# Editing a nanobody against CutA, side chain by side chain

This site on CutA, the periplasmic divalent cation tolerance protein, posed a problem of mixed chemistry. Glutamates lay among arginines, aromatic rings and exposed backbone groups. A binder has to cover the nonpolar parts of such a surface while giving new partners to the polar groups it shields from water.

Target sequence: MDGASGSESGYRIVMVTAPAESAGQMARALVKRGLAACVNVVPGLKSIYRWRGNVEESSEVLLIAKTTSGAVGRLIEAVRELHPYEVPEIVSIEIAEGLPEYLRWISESVP

Starting nanobody (VHH): EVQLVESGGGLVQPGGSLRLSCAASGFTFRNKKMSWVRQAPGKGLEWIGRIGFLGITKYNPSLQSLVTISRDNSKNTLYLQMNSLRAEDTATYYCARIDRTRPDERFYWGQGTTVTVSS

Predicted structure:
Amino acid sequence: MDGASGSESGYRIVMVTAPAESAGQMARALVKRGLAACVNVVPGLKSIYRWRGNVEESSEVLLIAKTTSGAVGRLIEAVRELHPYEVPEIVSIEIAEGLPEYLRWISESVP
Amino acid sequence: EVQLVESGGGLVQPGGSLRLSCAASGFTFRNKKMSWVRQAPGKGLEWIGRIGFLGITKYNPSLQSLVTISRDNSKNTLYLQMNSLRAEDTATYYCARIDRTRPDERFYWGQGTTVTVSS
Repeated sequence: MDGASGSESGYRIVMVTAPAESAGQMARALVKRGLAACVNVVPGLKSIYRWRGNVEESSEVLLIAKTTSGAVGRLIEAVRELHPYEVPEIVSIEIAEGLPEYLRWISESVP
Repeated sequence: EVQLVESGGGLVQPGGSLRLSCAASGFTFRNKKMSWVRQAPGKGLEWIGRIGFLGITKYNPSLQSLVTISRDNSKNTLYLQMNSLRAEDTATYYCARIDRTRPDERFYWGQGTTVTVSS
């Protein structure tokens, strides 16, 4: 929340949308490789967007990864590797605060 | 423009090995996932596998024991190593770049290189 959001300290939520058949494998790989402490896989996502002049609609899954600010770059590259799309939706949001023990666990899970 | 040029095909005996190459140009090769596909005479396309930017491969389970995909980003080259070849592996082999978006899939491939496995 304060100016301590300098990019190399802190914690991030990284949101990724993906087709359902890719989401579980991707989530498992991110955790196994130490790029995220936890990844929630949330089904039932409807994506509505403009594509080549038309409004399109797709059924997808939302992945919510919890990681450190320092790992976000590596996490993004791993998602690009694992994701079926050429330009996947990957965005991060700073975690302003949380349960200290949980945040510490994130740090311990993501070297 | 995207160009993919396969090479290294030819006649090989059953049980033999062969390494195919694919020279890529017209795009930033190191940023793209690359695939191999094949088409046996009179058959449809069969996906062999792919390799991503980090070198992580995924293979058709029926072919996994026979093939290894690798890449050399400094040479813009994709490779397919095939071992223990059988007559059923006779096919035209294509290097491919398959770009998938949410609604669309776009396929770039070369002219192929022919492998014949025969006594």

Every complex described here was modelled, and every outcome was a prediction from those models rather than a measurement. Numbering runs sequentially along each chain and follows no antibody scheme. Each candidate was made by editing the incumbent, meaning the best nanobody so far, and was compared with it.

## 1. R102N and D104L

With R102N and D104L in CDR3, the candidate was far inferior by the score. Binder R102 had formed salt bridges with target E60 and E89, hydrogen-bonded to T17 and lain against Y49 and Y85. Binder D104 had paired with target R52 and hydrogen-bonded to W51. No reliable binding pose emerged, plausibly because both complementary charges were gone.

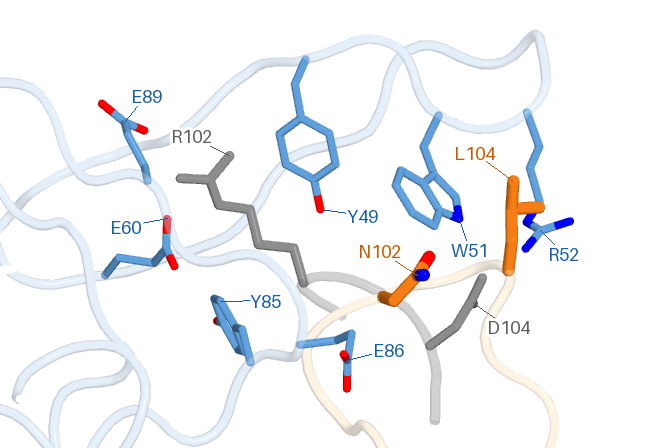
R102N and D104L overlaid on the incumbent's pose near target W51, R52, E60 and E89, with old side chains gray, new ones orange and target residues blue. Dashes in these pictures mark polar contacts in a single prediction; only those that persist from model to model count as bonds in the text.

## 2. L54I and R102L

Pairing L54I with R102L made the modelled interaction much weaker. In CDR2, L54 had touched target E81 and hydrogen-bonded to it through the backbone. The new contacts were uncertain because the candidate could not be placed reliably. Leucine cannot reproduce arginine's salt bridges, so R102L was the likelier cause, although it was not tested alone.

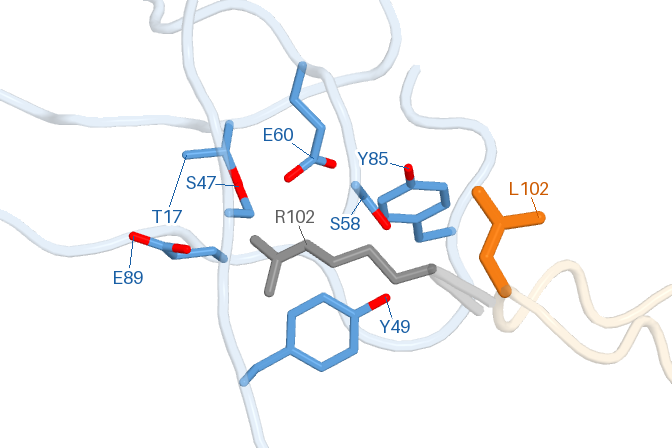
R102L overlaid on the incumbent's pose among target T17, Y49, E60, Y85 and E89.

## 3. R50K and T101I

R50K and T101I proved far inferior by the score. R50 in CDR2 had only grazed target E81 and L82, while T101 in CDR3 had rested on target W51. The candidate had no dependable pose, and those modest contacts did not explain so large a loss.

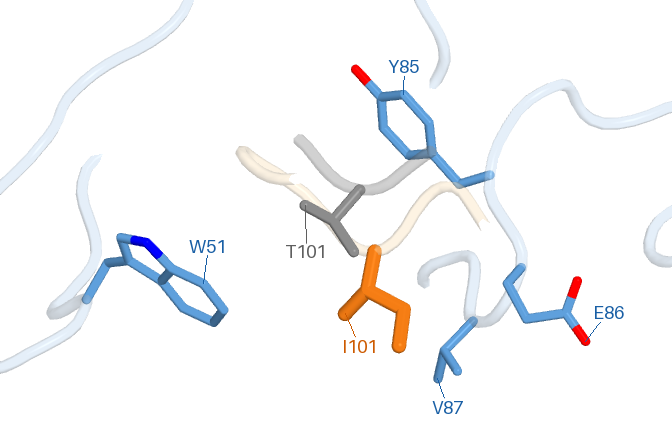
T101I beside target W51, Y85, E86 and V87.

## 4. G55S and R100K

The score was essentially unchanged by G55S and R100K, and the starting design remained the incumbent. Binder S55 kept the backbone hydrogen bond to target E81. Binder K100 still lay against target P84 and Y85 and bonded backbone to backbone with E86, but lacked arginine's salt bridge to E21. That bridge therefore appeared dispensable.

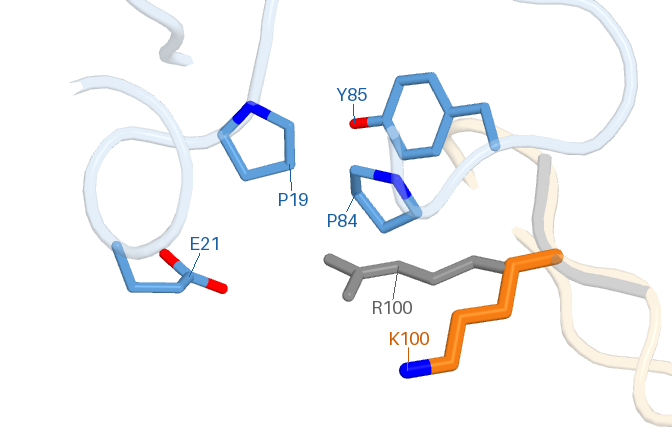
R100K near target P19, E21, P84 and Y85.

## 5. I56Y and P103S

The modelled interaction got stronger with I56Y and P103S, and both were carried forward. In CDR2, Y56 kept isoleucine's contacts with target E81 and also reached target R33, while binder L54 gained contact with target E77. In CDR3, S103 stayed against target W51, as proline had, and added hydrogen bonds to target Y49 and E56. The broader ring, the new serine hydroxyl or both could have supplied the gain.

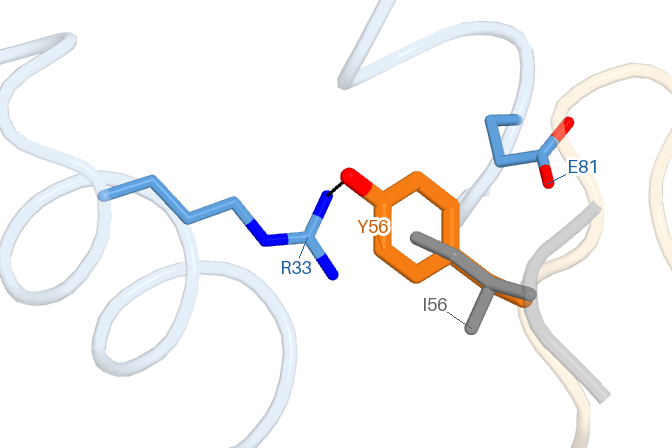
I56Y beside target R33 and E81.

## 6. K32H and K33F

The CDR1 edits K32H and K33F left the candidate far inferior to the new incumbent by the score. Binder K32 had formed a salt bridge with target E86, and K33 had hydrogen-bonded to the target backbone at R80 and H83. Histidine is mostly neutral and a phenyl ring cannot donate those bonds, which may explain why no credible pose was found.

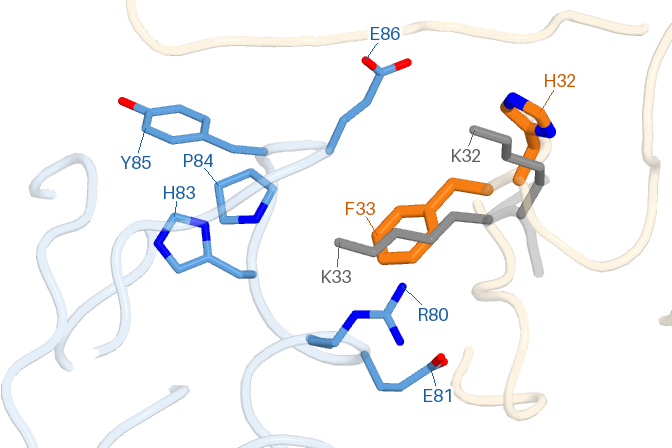
K32H and K33F near target R80, H83 and E86.

## 7. T101G and R106A

T101G with R106A came out about level by the score, so neither was kept. Glycine gave up threonine's contact with target W51 and merely brushed Y85. Alanine removed a positive charge from beside target R52 and made no lasting contact. Lost packing may have offset relieved repulsion, or both may have mattered little.

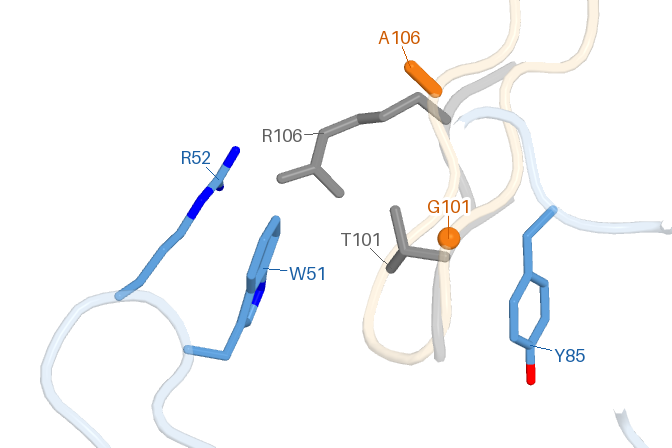
T101G and R106A with target W51, R52 and Y85.

## 8. K33F and K58M

Combining K33F and K58M weakened the modelled interaction. Binder F33 lay against target H83 and P84 but lacked lysine's hydrogen bonds to the backbone. In CDR2, M58 settled against target Q25, which lysine had scarcely reached. The added packing apparently failed to repay the lost bonds, though the two effects were not separated.

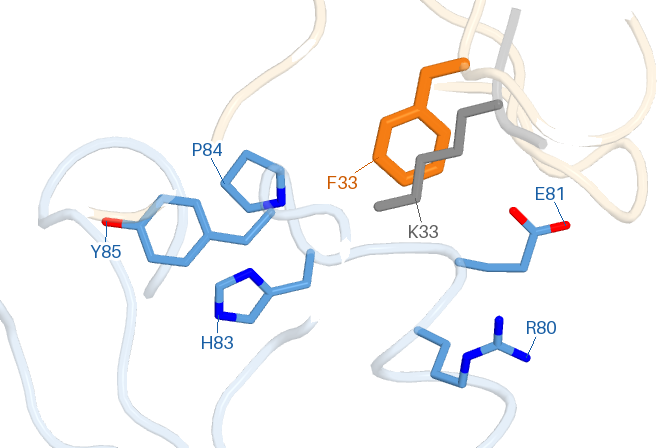
K33F beside target R80, E81, H83 and P84.

## 9. R102A and S103R

By the score, R102A plus S103R was far inferior. Alanine removed the side chain that had bridged target E60 and E89, and a bulky arginine replaced the serine bonded to target Y49 and E56. No trustworthy pose remained, suggesting that an arginine one position along could not stand in for binder R102.

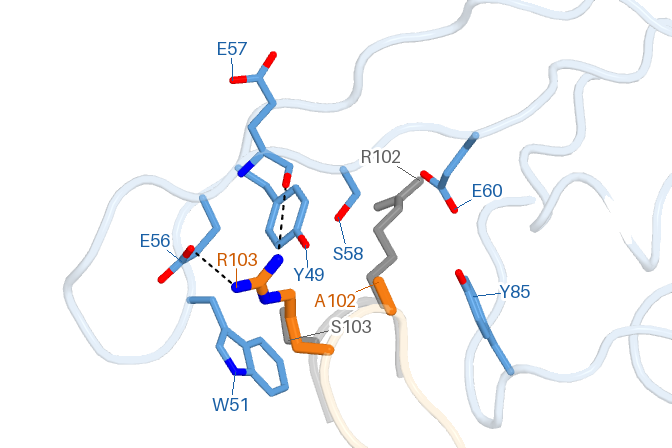
R102A and S103R among target Y49, W51, E56 and E60.

## 10. Y56R and T101V

A much weaker modelled interaction followed Y56R and T101V. The pose was uncertain, leaving only the old contacts as clues. Binder Y56 had leaned on target R33, where an arginine could meet repulsion. Valine, like isoleucine earlier, removed the hydroxyl of binder T101 near target W51. Glycine had been tolerated there alongside R106A, however, so hydroxyl loss alone was a poor explanation.

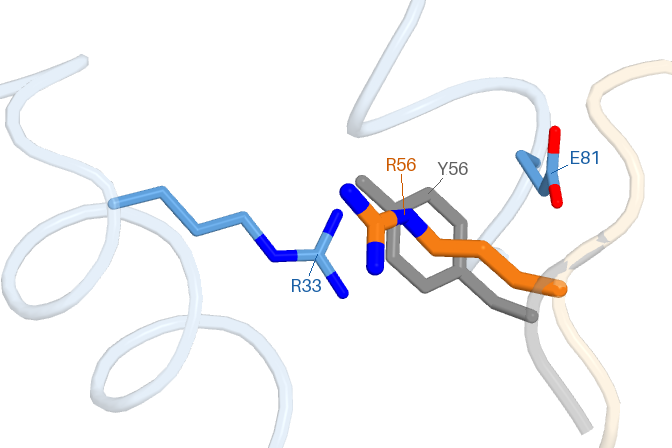
Y56R next to target R33 and E81.

## 11. K33Y and R100W

The candidate carrying K33Y and R100W was far inferior by the score. Large rings replaced two flexible side chains, one bonded to the target backbone at R80 and H83, the other lying along target P84 and Y85. Crowding and lost hydrogen bonds were both plausible, but there was no reliable pose in which to check them.

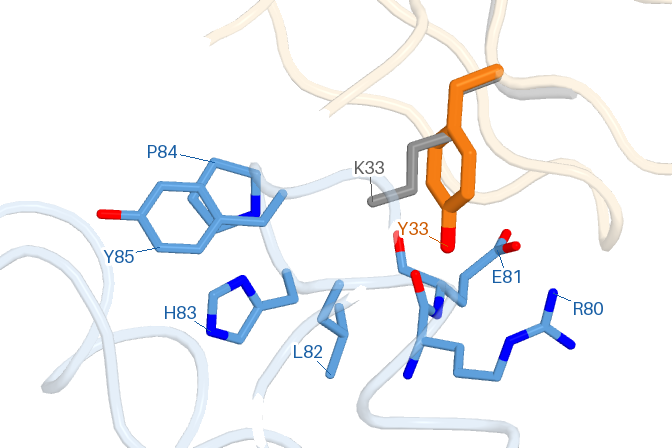
K33Y overlaid on the incumbent's pose beside target R80 through Y85.

## 12. G52D and R106N

After G52D and R106N, the modelled interaction became far weaker. G52 in CDR2 had just touched target E81, and binder R106 had sat near target R52. The new contacts could not be established. Since R106A had been tolerated alongside T101G, suspicion fell on aspartate, which would bring bulk and negative charge next to a glutamate.

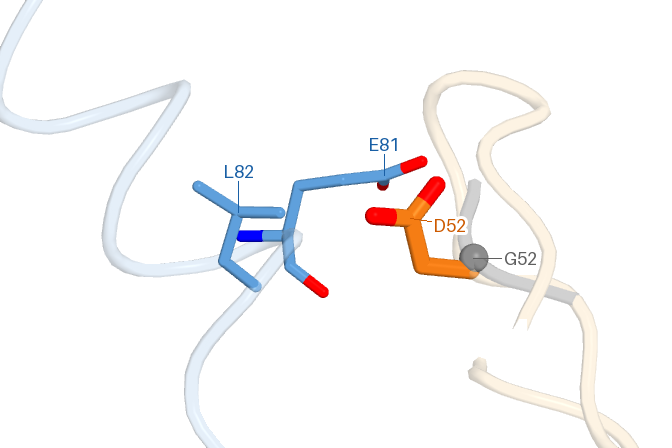
G52D overlaid on the incumbent's pose near target E81 and L82.

## 13. K33R and G52K

K33R together with G52K was inferior by the score. The binder's new arginine bonded to the target backbone at H83 and P84 instead of R80 and H83, and K52 bonded to the backbone of target E81. Meanwhile, binder R50 and G55 lost hydrogen bonds to target L82 and E81 respectively, and binder L54 left target E77. The larger side chains seemed to gain contacts at the expense of the existing CDR2 fit.

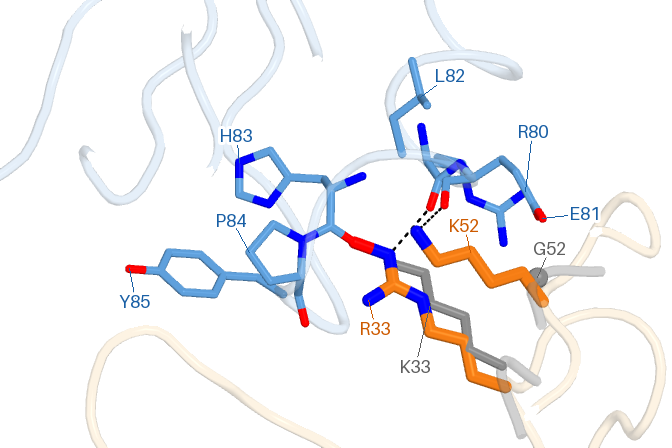
K33R and G52K along target R80 through Y85.

## 14. K58M and R100M

K58M and R100M made the modelled interaction far stronger, and this candidate became the incumbent. Where lysine had only skimmed target Q25, M58 nestled against target S22, Q25 and L82. Binder M100 lost the bridge to target E21 but preserved the P84 and Y85 packing and the E86 backbone bond.

Elsewhere, binder K33 traded contact with target E81 for a hydrogen bond to the Y85 backbone, and binder R50 and Y56 reached target P84 and A78 respectively. Flexible, uncharged methionine may have suited both sites by packing without the cost of burying a charge. K58M had also appeared in an inferior candidate with K33F, so neither edit could be credited alone.

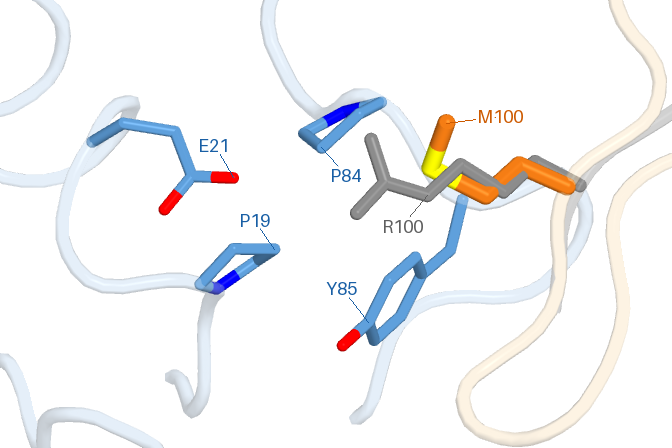
R100M near target P19, E21, P84 and Y85.

## 15. L54R and M58V

L54R and M58V gave a candidate inferior by the score. Binder R54 retained the contacts with target E81 but lost leucine's packing against E77, and formed no salt bridge with either glutamate. The shorter V58 touched target Q25 and L82 but no longer S22. Reduced surface coverage was a reasonable explanation.

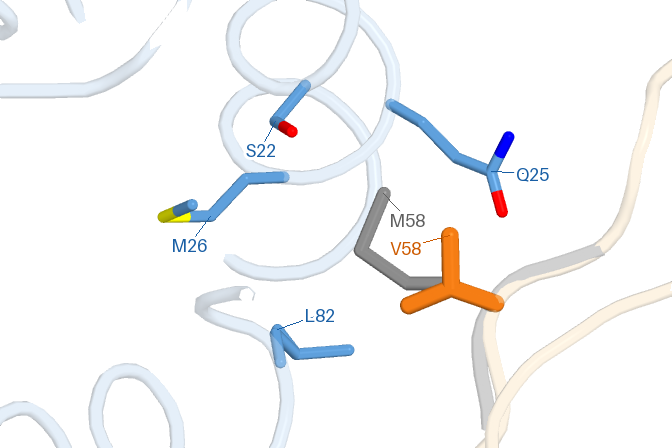
M58V beside target S22, Q25, M26 and L82.

## 16. K33F and M100E

With K33F and M100E, the modelled interaction was much weaker. Phenylalanine removed the amine that had bonded to the target backbone at R80, H83 and Y85. Glutamate would put a negative charge against target P84 and Y85, near acidic E21 and E86. Either could have contributed, and no convincing pose was obtained.

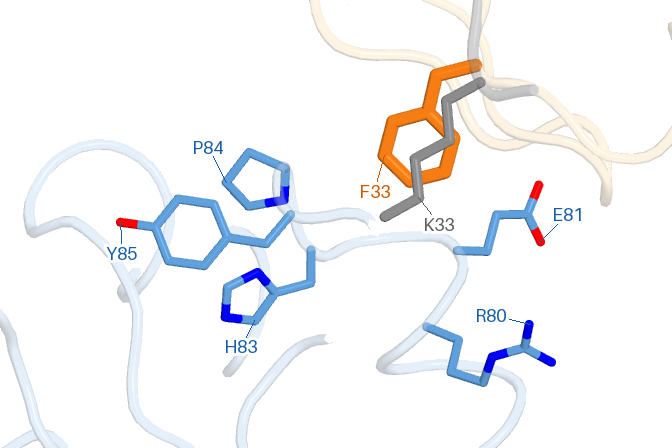
K33F near target R80, H83 and Y85.

## What the predictions favored

The best design was candidate 14, carrying I56Y, K58M, R100M and P103S. It was far superior to the start by the score, with moderate confidence in its predicted interface.

Final sequence: EVQLVESGGGLVQPGGSLRLSCAASGFTFRNKKMSWVRQAPGKGLEWIGRIGFLGYTMYNPSLQSLVTISRDNSKNTLYLQMNSLRAEDTATYYCARIDMTRSDERFYWGQGTTVTVSS

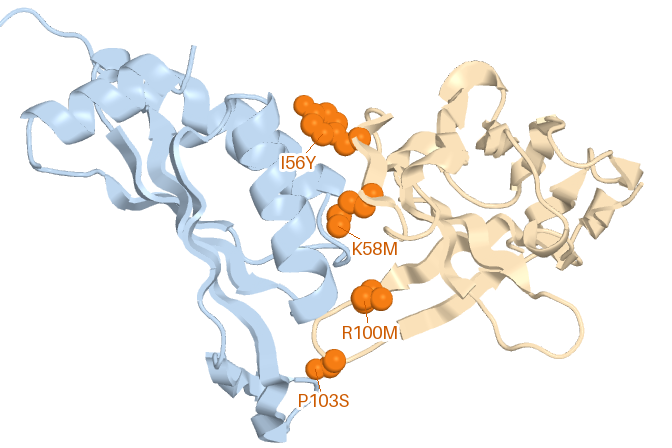
The whole final complex, with CutA pale blue, the nanobody pale orange and side chains that differ from the start as orange spheres.

The predictions favored keeping charge where it had specific partners: binder R102 with target E60 and E89, binder D104 with target R52, binder K32 with target E86, and binder K33 with the target backbone. Every candidate that replaced R102 or K33 was inferior, although each carried a second edit.

Around those anchors, the models preferred uncharged binder side chains that fitted the surface. These were leucine at 54, tyrosine at 56, long flexible methionines at 58 and 100, and a small hydrogen-bonding serine at 103, with the CDR2 backbone held against target E81.

The predictions argued against aromatic rings at binder 33, large or charged replacements for G52, and tryptophan or glutamate at 100, again on the evidence of paired edits. Despite the site's many glutamates, no candidate that put a positive charge at a new position strengthened the modelled interaction.